# Fitting a two-helix minibinder to an MqsR family toxin

How does a binder grip a surface made mostly of loops? This site, on a type II toxin-antitoxin system MqsR family toxin from unclassified Lentisphaerota, mixes exposed backbone groups and charged side chains with proline and phenylalanine rings. A binder must cover nonpolar patches without stranding the polar groups beside them.

Target sequence: MDRKRHKKTPPFRKAKAVYELKTVREILRHPDPNPNVKWVFRKDERNKYEKLGYTLSQALNIVRMLRPKDFDISSPASSDRHAQTVDVYKIQDPYAPREKPRKLYMKFFVRFAETPDQADQLVMISFHD

Starting 63-residue binder: DRLRRYRRRYEKQLRKLESQLQEYKQDPSLGPEYRKSYRRFIRFLEKEMRIYRRRLRRLDAAQ

A model of the two together, with the target as the first chain:
């Protein structure tokens, strides 16, 4: 690593979230199992929150708790899976013990309905510590 | 009424993407090491905005 150039991310973090948390919470009002929440699978990975020991309901509760102050950055580039800007949030894990605090990293976008027969969808891309 | 809600939503989304685009274009902290990344982000945002503009045109044609 001594002579490899690091790929740098932009230092600019003044951009605002491109998806309203109000919209996210509205999508999450649907009873479980919620057909309007999609979890992205990478090479057969299915449930990232399960690696943390959480149920789906616990994971979605954490998403419901997000506030604008938890916003980190929007990522406008997605080269291989998504043609949409994504929002990144970081929050103190509300289920973590006080003795072992951790932050959770969440990345998602909203796929807006195009026709009256469709519903808006929340697409979760990342959910990990 | 439903079509008006979709139109308003796409227009709002376009305004948010345009705001991000302008921030990348006008960022005074832009150094040489970030220039390629910013250009890539700008091109991606422009592509995404074209998608929403196309959806708006389809809504107009459906009326």
């Amino acid at each position: 690593m001594d002579r490899k150039r690091h790929k740098k991310t932009p230092p600019f973090r003044k951009a605002k979230a491109v998806y309203e948390l109000k919209t996210v919470r509205e999508i999450l009002r649907h009873p479980d199992p919620n057909p309007n929440v999609k979890w992205v699978f990478r090479k057969d990975e299915r449930n990232k929150y399960e690696k943390l020991g959480y149920t789906l309901s616990q994971a979605l509760n954490i998403v419901r708790m997000l506030r604008p102050k938890d916003f980190d950055i929007s990522s406008p580039a997605s080269s291989d899976r998504h043609a949409q800007t994504v929002d990144v949030y970081k929050i103190q894990d509300p289920y973590a013990p006080r003795e072992k605090p951790r932050k959770l990293y969440m990345k998602f976008f909203v796929r807006f309905a195009e026709t009256p027969d469709q519903a808006d969808q929340l697409v979760m891309i990342s959910f990990h510590d | 009424d439903r079509l008006r809600r979709y139109r308003r939503r796409y227009e709002k989304q376009l305004r948010k993407l345009e705001s991000q685009l302008q921030e990348y274009k006008q960022d005074p902290s832009l150094g040489p090491e970030y220039r390629k990344s910013y250009r890539r982000f700008i091109r991606f945002l422009e592509k995404e905005m074209r998608i929403y503009r196309r959806r708006l045109r389809r809504l107009d044609a459906a009326q």

Nothing here was tested in a laboratory: all structures and effects on binding are computed. Each variant is compared with the template, the best design so far. Replacements always refer to the binder, and target residues are marked as such.

## Y6Q and Y52F

What if one tyrosine becomes an amide and another loses its hydroxyl? Y6Q with Y52F is predicted to impair binding severely. In the template, Y6 in helix 1 rests against target T115 and P116 and hydrogen-bonds to the T115 backbone, while Y52 in helix 2 touches target F112. The variant has no reliable pose. Glutamine may cover the loop poorly, but the replacements cannot be judged separately.

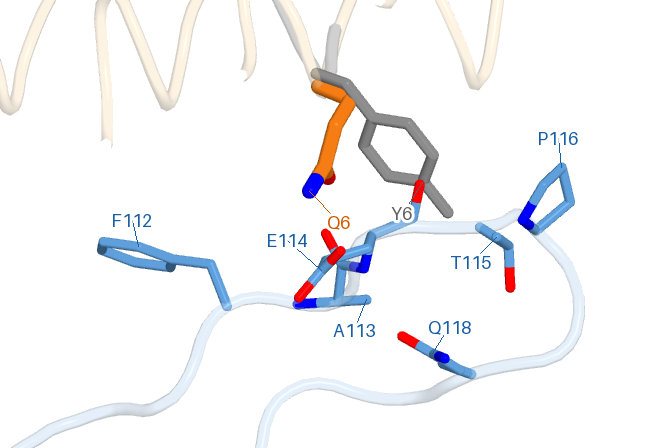
Y6Q near target T115 and P116, with the variant laid onto the earlier pose; in close-ups the old side chain is gray, the new one orange and the target blue. Each close-up shows one of several predicted models, with close polar atoms joined by dashes; the text goes by what most predictions agree on, which may be fewer bonds.

## L3W and F44A

Can helix 1 gain a ring while helix 2 gives one up? L3W with F44A is predicted to improve binding greatly and becomes the template. L3 had no lasting contact, whereas W3 reaches target P116, and aromatic faces generally suit proline. F44 lay across target P76, A77, S78, A83 and Q84, while A44 only grazes P76 and A77. The gain could reflect the new ring, relief of crowding, or both.

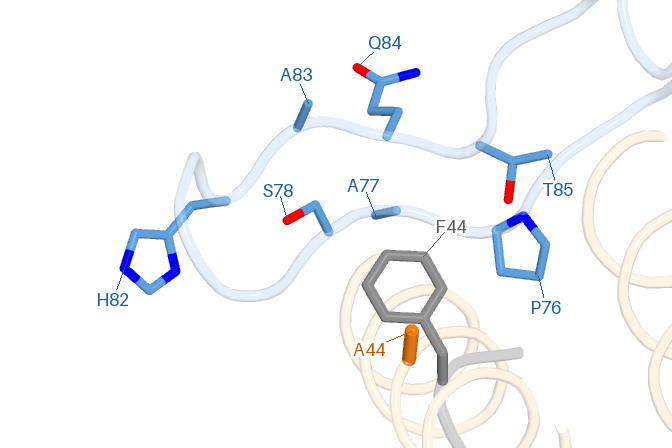
F44A beside target P76, A77, A83 and Q84.

## Y10F, K16R, Q20R and K47Y

How does the binder take new arginines and altered aromatics? Together, Y10F, K16R, Q20R and K47Y are predicted to be very harmful. R16 forms a salt bridge with target E20, R20 preserves hydrogen bonds to target S74 and the K16 backbone, and Y47 brushes target A83. F10 touches target F112 but lacks the hydroxyl that bonded to the target A113 backbone. That loss may matter, though it is not isolated.

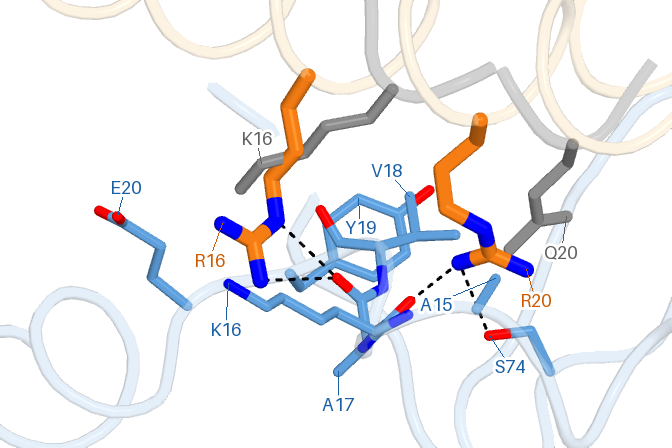
Q20R and K16R near target K16, V18, E20 and S74.

## E23Y and Y24E

Can neighbors in helix 1 trade side chains? Predicted binding is strongly impaired by E23Y with Y24E. E23 touched target K14 and bonded to the target A15 backbone, while Y24 lay against target F12 and P76. No dependable pose emerges after the swap, which plausibly puts a charge against nonpolar rings.

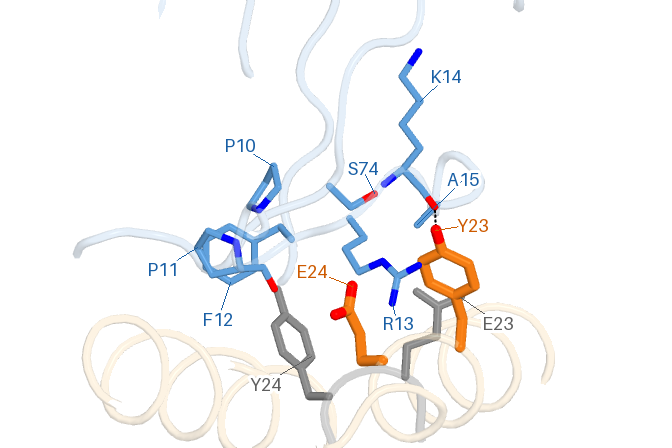
Y24E and E23Y near target F12, K14 and A15.

## F41L and E48G

What follows from trimming helix 2? F41L with E48G is predicted to do great harm, leaving no trustworthy pose. F41 covered target P76, and E48 lay against target Q84 and T85, bonding to both the backbone and side chain of T85. Glycine cannot replace those bonds and also tends to weaken helices.

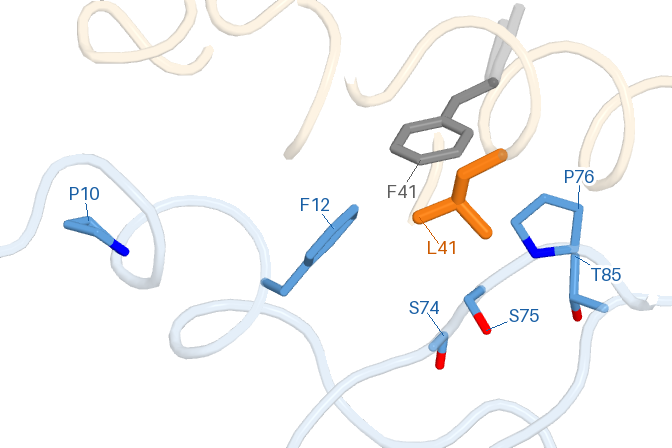
F41L near target P76 and T85.

## W3R and E48N

Will arginine and asparagine serve at these positions? W3R with E48N is predicted to impair binding sharply, and the pose is again uncertain. The replacements remove the tryptophan from target P116 and the carboxylate from target T85. Asparagine can hydrogen-bond, but being shorter and neutral, it may be a poor substitute.

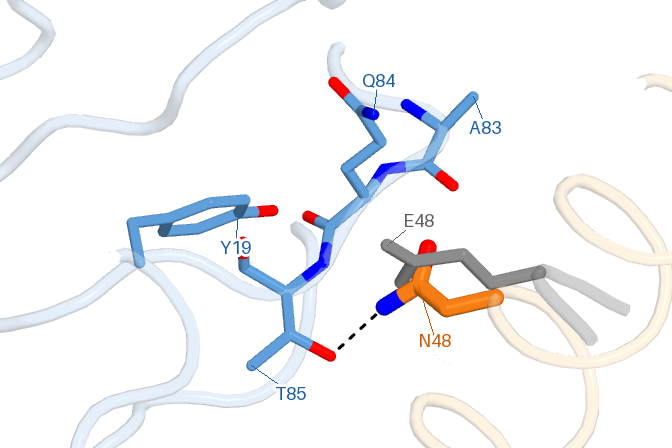
E48N near target Q84 and T85.

## Y10S and E23D

Do shorter polar side chains suffice in helix 1? The prediction for Y10S with E23D is a large impairment. Y10 and E23 bonded to the backbones of target A113 and A15, respectively, but neither successor holds a contact. The pose shifts, and binder K16 leaves target V18. Reach seems to matter as well as polarity.

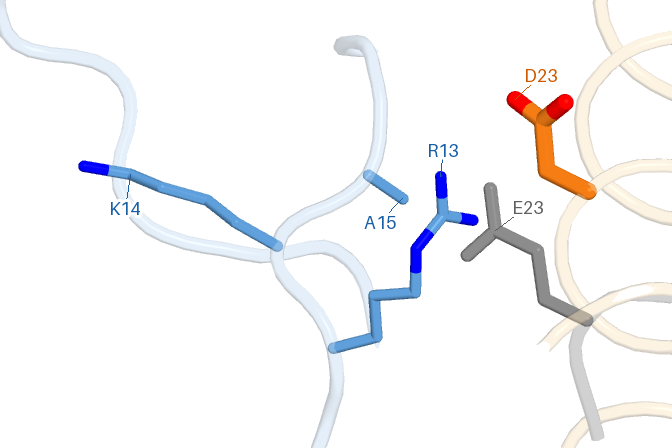
E23D near target K14 and A15.

## Y6L and Y38V

What if two tyrosines become aliphatic? Y6L with Y38V is predicted to be helpful and is carried forward. L6 still touches target T115, but gives up the backbone bond and the contacts with target E114 and P116. V38 keeps the contact with target P10, and binder S37 now touches P10 and bonds to the target K8 backbone. Smaller side chains may let the helices settle closer.

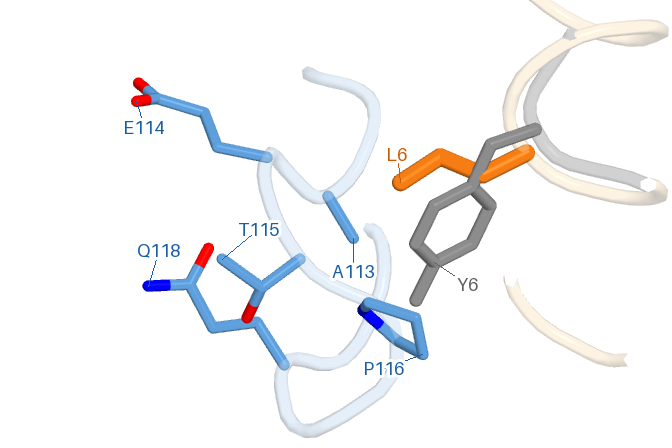
Y6L beside target E114, T115 and P116.

## Q13M and Y52H

Can methionine replace an amide, and histidine a tyrosine? Q13M with Y52H is predicted to be highly harmful. Both positions still touch target F112, but M13 cannot make the bond that Q13 made to the target V18 backbone. Binder Q20 also loses its bond to target S74. An unpartnered backbone group could explain the cost, as could the more polar ring at 52.

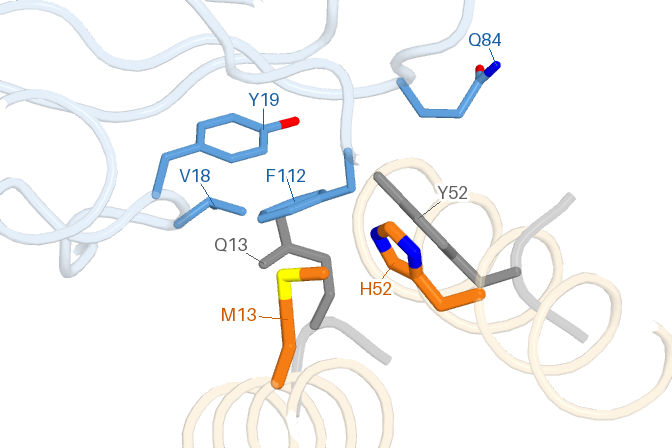
Q13M and Y52H near target V18 and F112.

## K12H and K16I

What happens without these helix 1 lysines? K12H with K16I is predicted to be harmless but no better, so the template stays. Both salt bridges to target E20 disappear: H12 just skims it, and I16 keeps only the contact with target V18. Such bridges may be worth little where water competes for the charges.

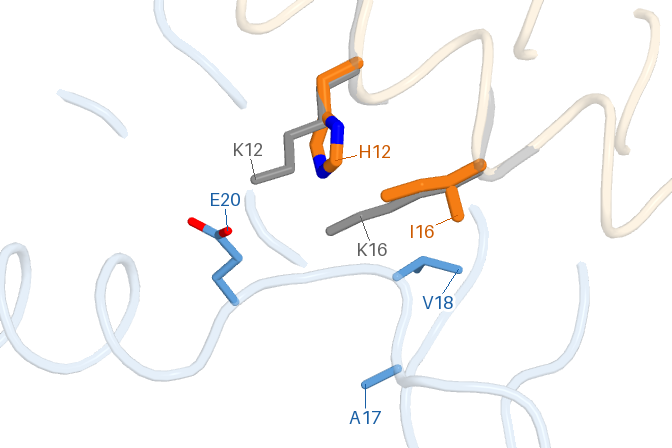
K16I and K12H near target V18 and E20.

## L6F and R55E

How does a new ring fare alongside a reversed charge? A large loss of binding is predicted for L6F with R55E. F6 spreads over target A113, E114 and T115. Near the end of helix 2, however, R55 formed a salt bridge with target E114, and E55 makes no lasting contact. Repulsion between the glutamates is a reasonable suspect.

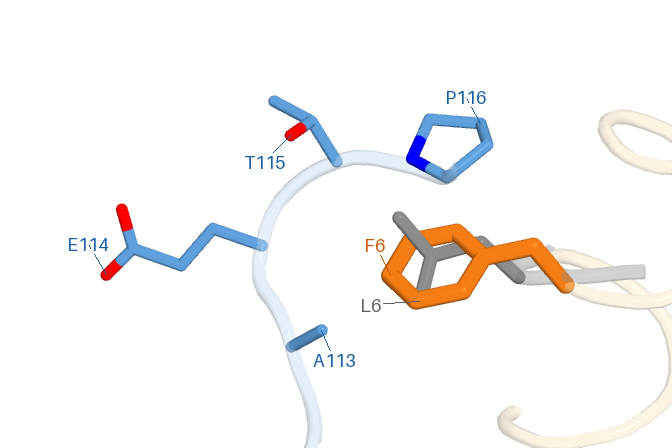
L6F beside target A113, E114 and T115.

## E23I and E48D

What if one glutamate turns nonpolar and another shortens? E23I with E48D is predicted to impair binding. I23 touches target K14 and A15, and D48 retains the bonds to target T85. Elsewhere, binder R9 leaves target F112 and binder Y24 leaves target P76. The shorter acid may pull the interface out of place, but the contacts do not settle the cause.

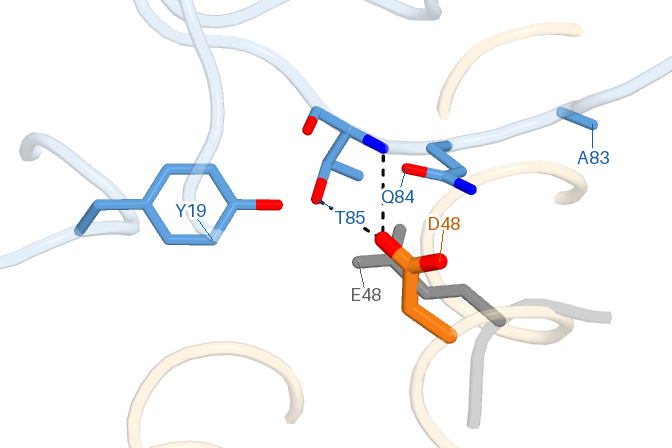
E48D near target Q84 and T85.

## K12F and K47L

Can a lysine in each helix become hydrophobic? K12F with K47L is predicted to leave binding essentially unchanged, and the template is kept. Binder F12 leans on target E20 in place of the salt bridge, while L47 loses a faint contact with target D80. Neither charge appears essential.

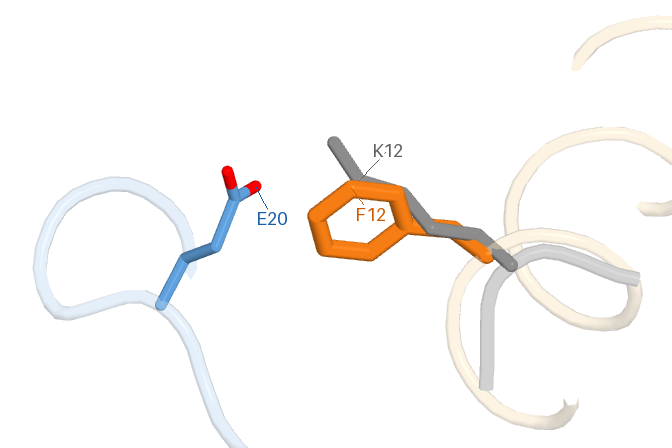
K12F beside target E20.

## Q20L, D27M, Y52F and R53Q

What comes of lowering polarity across the binder? Q20L, D27M, Y52F and R53Q together are predicted to improve binding, giving a new template. L20 exchanges a bond to target S74 for packing against target K16 and V18. In the connecting loop, M27 reaches target F12, where D27 had no stable contact. F52 stays on target F112, and position 53 remains uninvolved.

The pose shifts, with E48 now bonding to target Y19 and the Q84 backbone. Added nonpolar contact may explain the gain. Since Y52F is tolerated here, Y6Q looks the likelier cause of the first variant's loss.

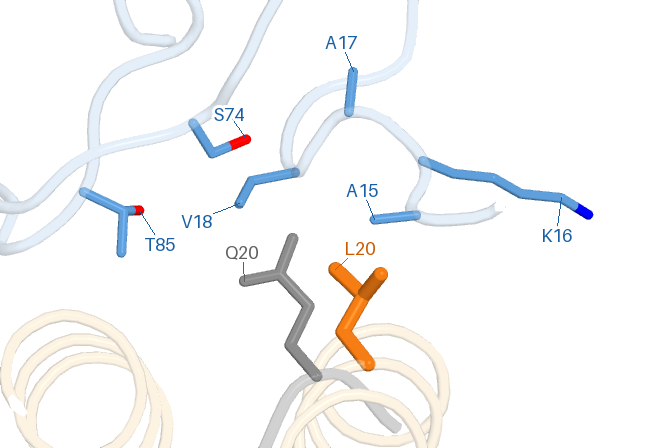
Q20L near target K16, V18 and S74.

## S37Q, L45F, K47E and E48L

Can the face of helix 2 be rebuilt? S37Q, L45F, K47E and E48L are jointly predicted to be very harmful. Q37 reaches target F12, and F45 reaches target V18. But E47 leaves target Q84, L48 touches Q84 without glutamate's hydrogen bonds, and binder F41 loses target S74, S75 and T85. The new packing apparently cannot compensate.

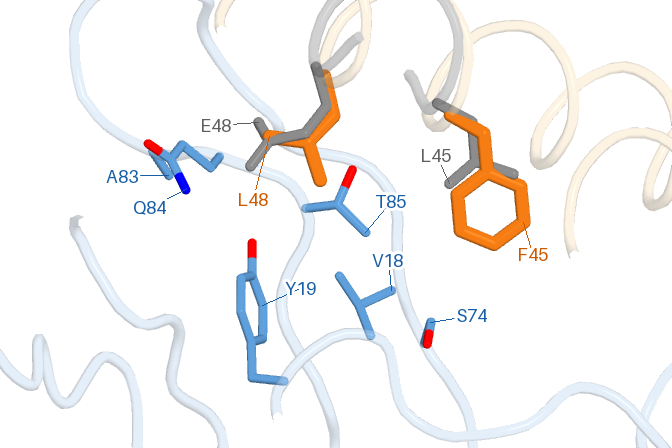
E48L and L45F near target V18, Y19 and Q84.

## W3E and R9Y

How does helix 1 respond to becoming less positive? W3E with R9Y is predicted to impair binding heavily, and the binder adopts a different pose. W3 covered target T115 and P116, while R9 touched target F112 and paired with target D120. Neither new residue keeps a contact. Extra negative charge probably suits this acidic loop poorly.

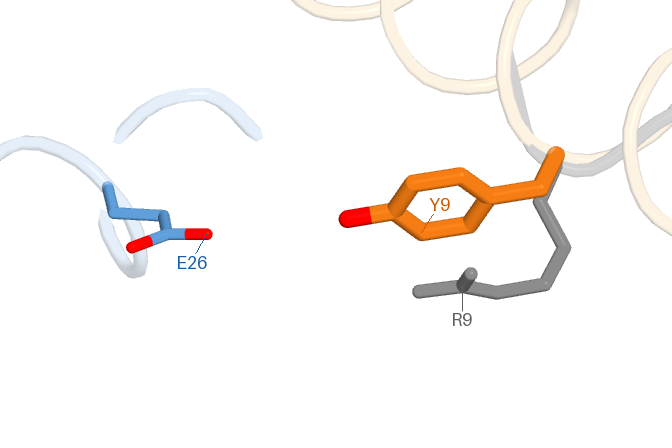
R9Y with target E26, the old binder laid onto the new pose.

## L6I and R40F

What about a leucine isomer and a ring in place of arginine? L6I with R40F is predicted to be harmful. I6 touches target T115 and P116 as L6 did, while F40 only grazes target P76, which R40 lay against. Binder R2 loses its salt bridge to target D117, and R55 its bond to the target F112 backbone. Small changes in fit may spread along the helices.

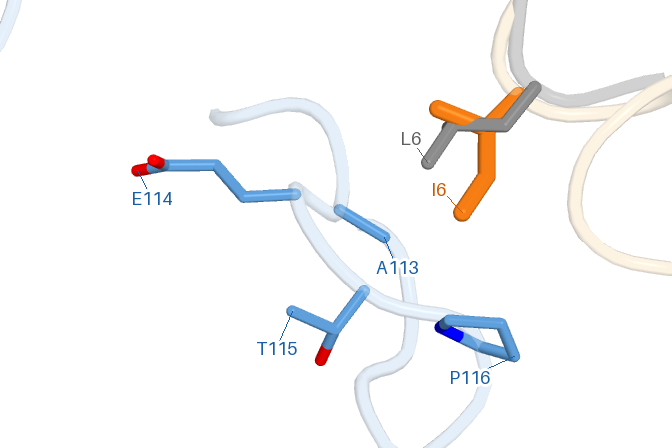
L6I beside target T115 and P116.

## Y34F, R40G, L45F and R55Q

Can helix 2 exchange its polar groups for plainer ones? Predicted binding is greatly impaired by Y34F, R40G, L45F and R55Q together. The pose shifts, F34 leaves target K7, and G40 leaves target P76, which F45 now touches. Q55 loses both the salt bridge to target E114 and the bond to the target F112 backbone. This fits a useful role for R55, though glycine may also unsettle the helix.

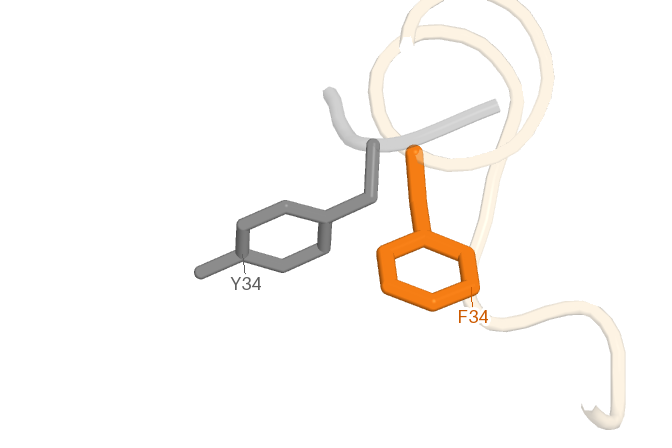
Y34F, with the old binder laid onto the new pose and no target residue close enough to draw.

## K12H and E23T

What if two charged residues in helix 1 become mostly neutral? K12H with E23T is predicted to make no appreciable difference, so the template stays. H12 replaces the salt bridge to target E20 with a hydrogen bond, and T23 retains only a light touch on target A15. Position 12 again appears permissive.

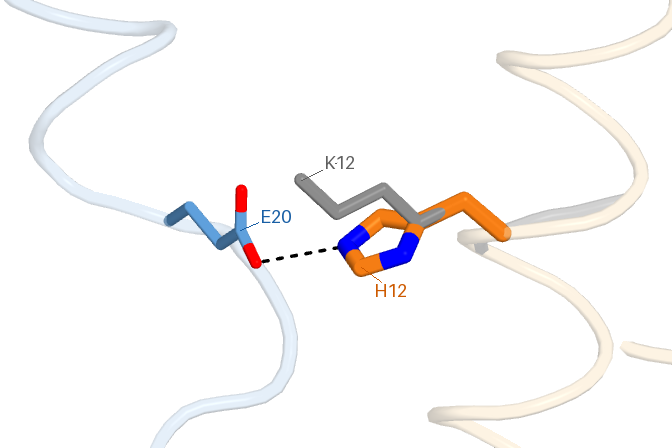
K12H beside target E20.

## What this target wants from a binder

The best design carries L3W, Y6L, Q20L, D27M, Y38V, F44A, Y52F and R53Q. It is predicted to bind far better than the start, with a confidently modelled interface.

Final sequence: DRWRRLRRRYEKQLRKLESLLQEYKQMPSLGPEYRKSVRRFIRALEKEMRIFQRRLRRLDAAQ

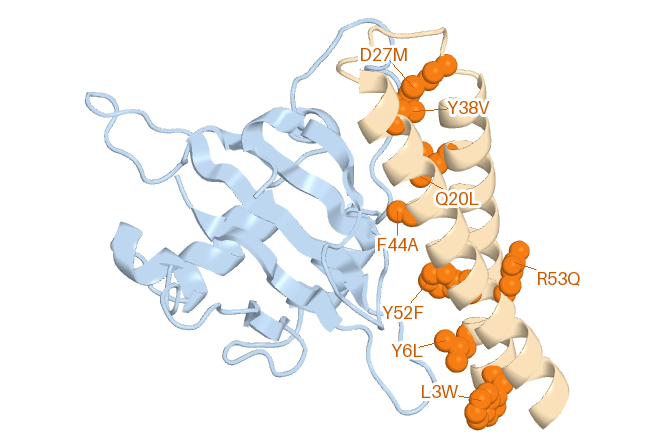
The whole final complex, with the target pale blue, the binder pale orange and side chains that differ from the start as orange spheres.

Because replacements came in groups, each position's role is an inference. The predictions favor nonpolar cover on the target's nonpolar patches: W3 and L6 on target T115 and P116, L20 on target V18, M27 on target F12, F52 on target F112, and F41 on target P76 with a small residue at 44.

They also favor polar side chains long enough to reach the target's backbone: Y10 to target A113, Q13 to target V18, and E48 to target Q84 and the Y19 side chain. Arginines at 9 and 55 complement target D120 and E114, whereas the lysines near target E20 seem replaceable.

The predictions argue against charge at position 3, loss of the hydrogen-bonding groups at 10 and 13, and loss of the arginine at 55. Every variant that replaces E48 is also predicted to impair binding. More contact is not a goal in itself, since the predicted gains include side chains that shrink and touch less of the target.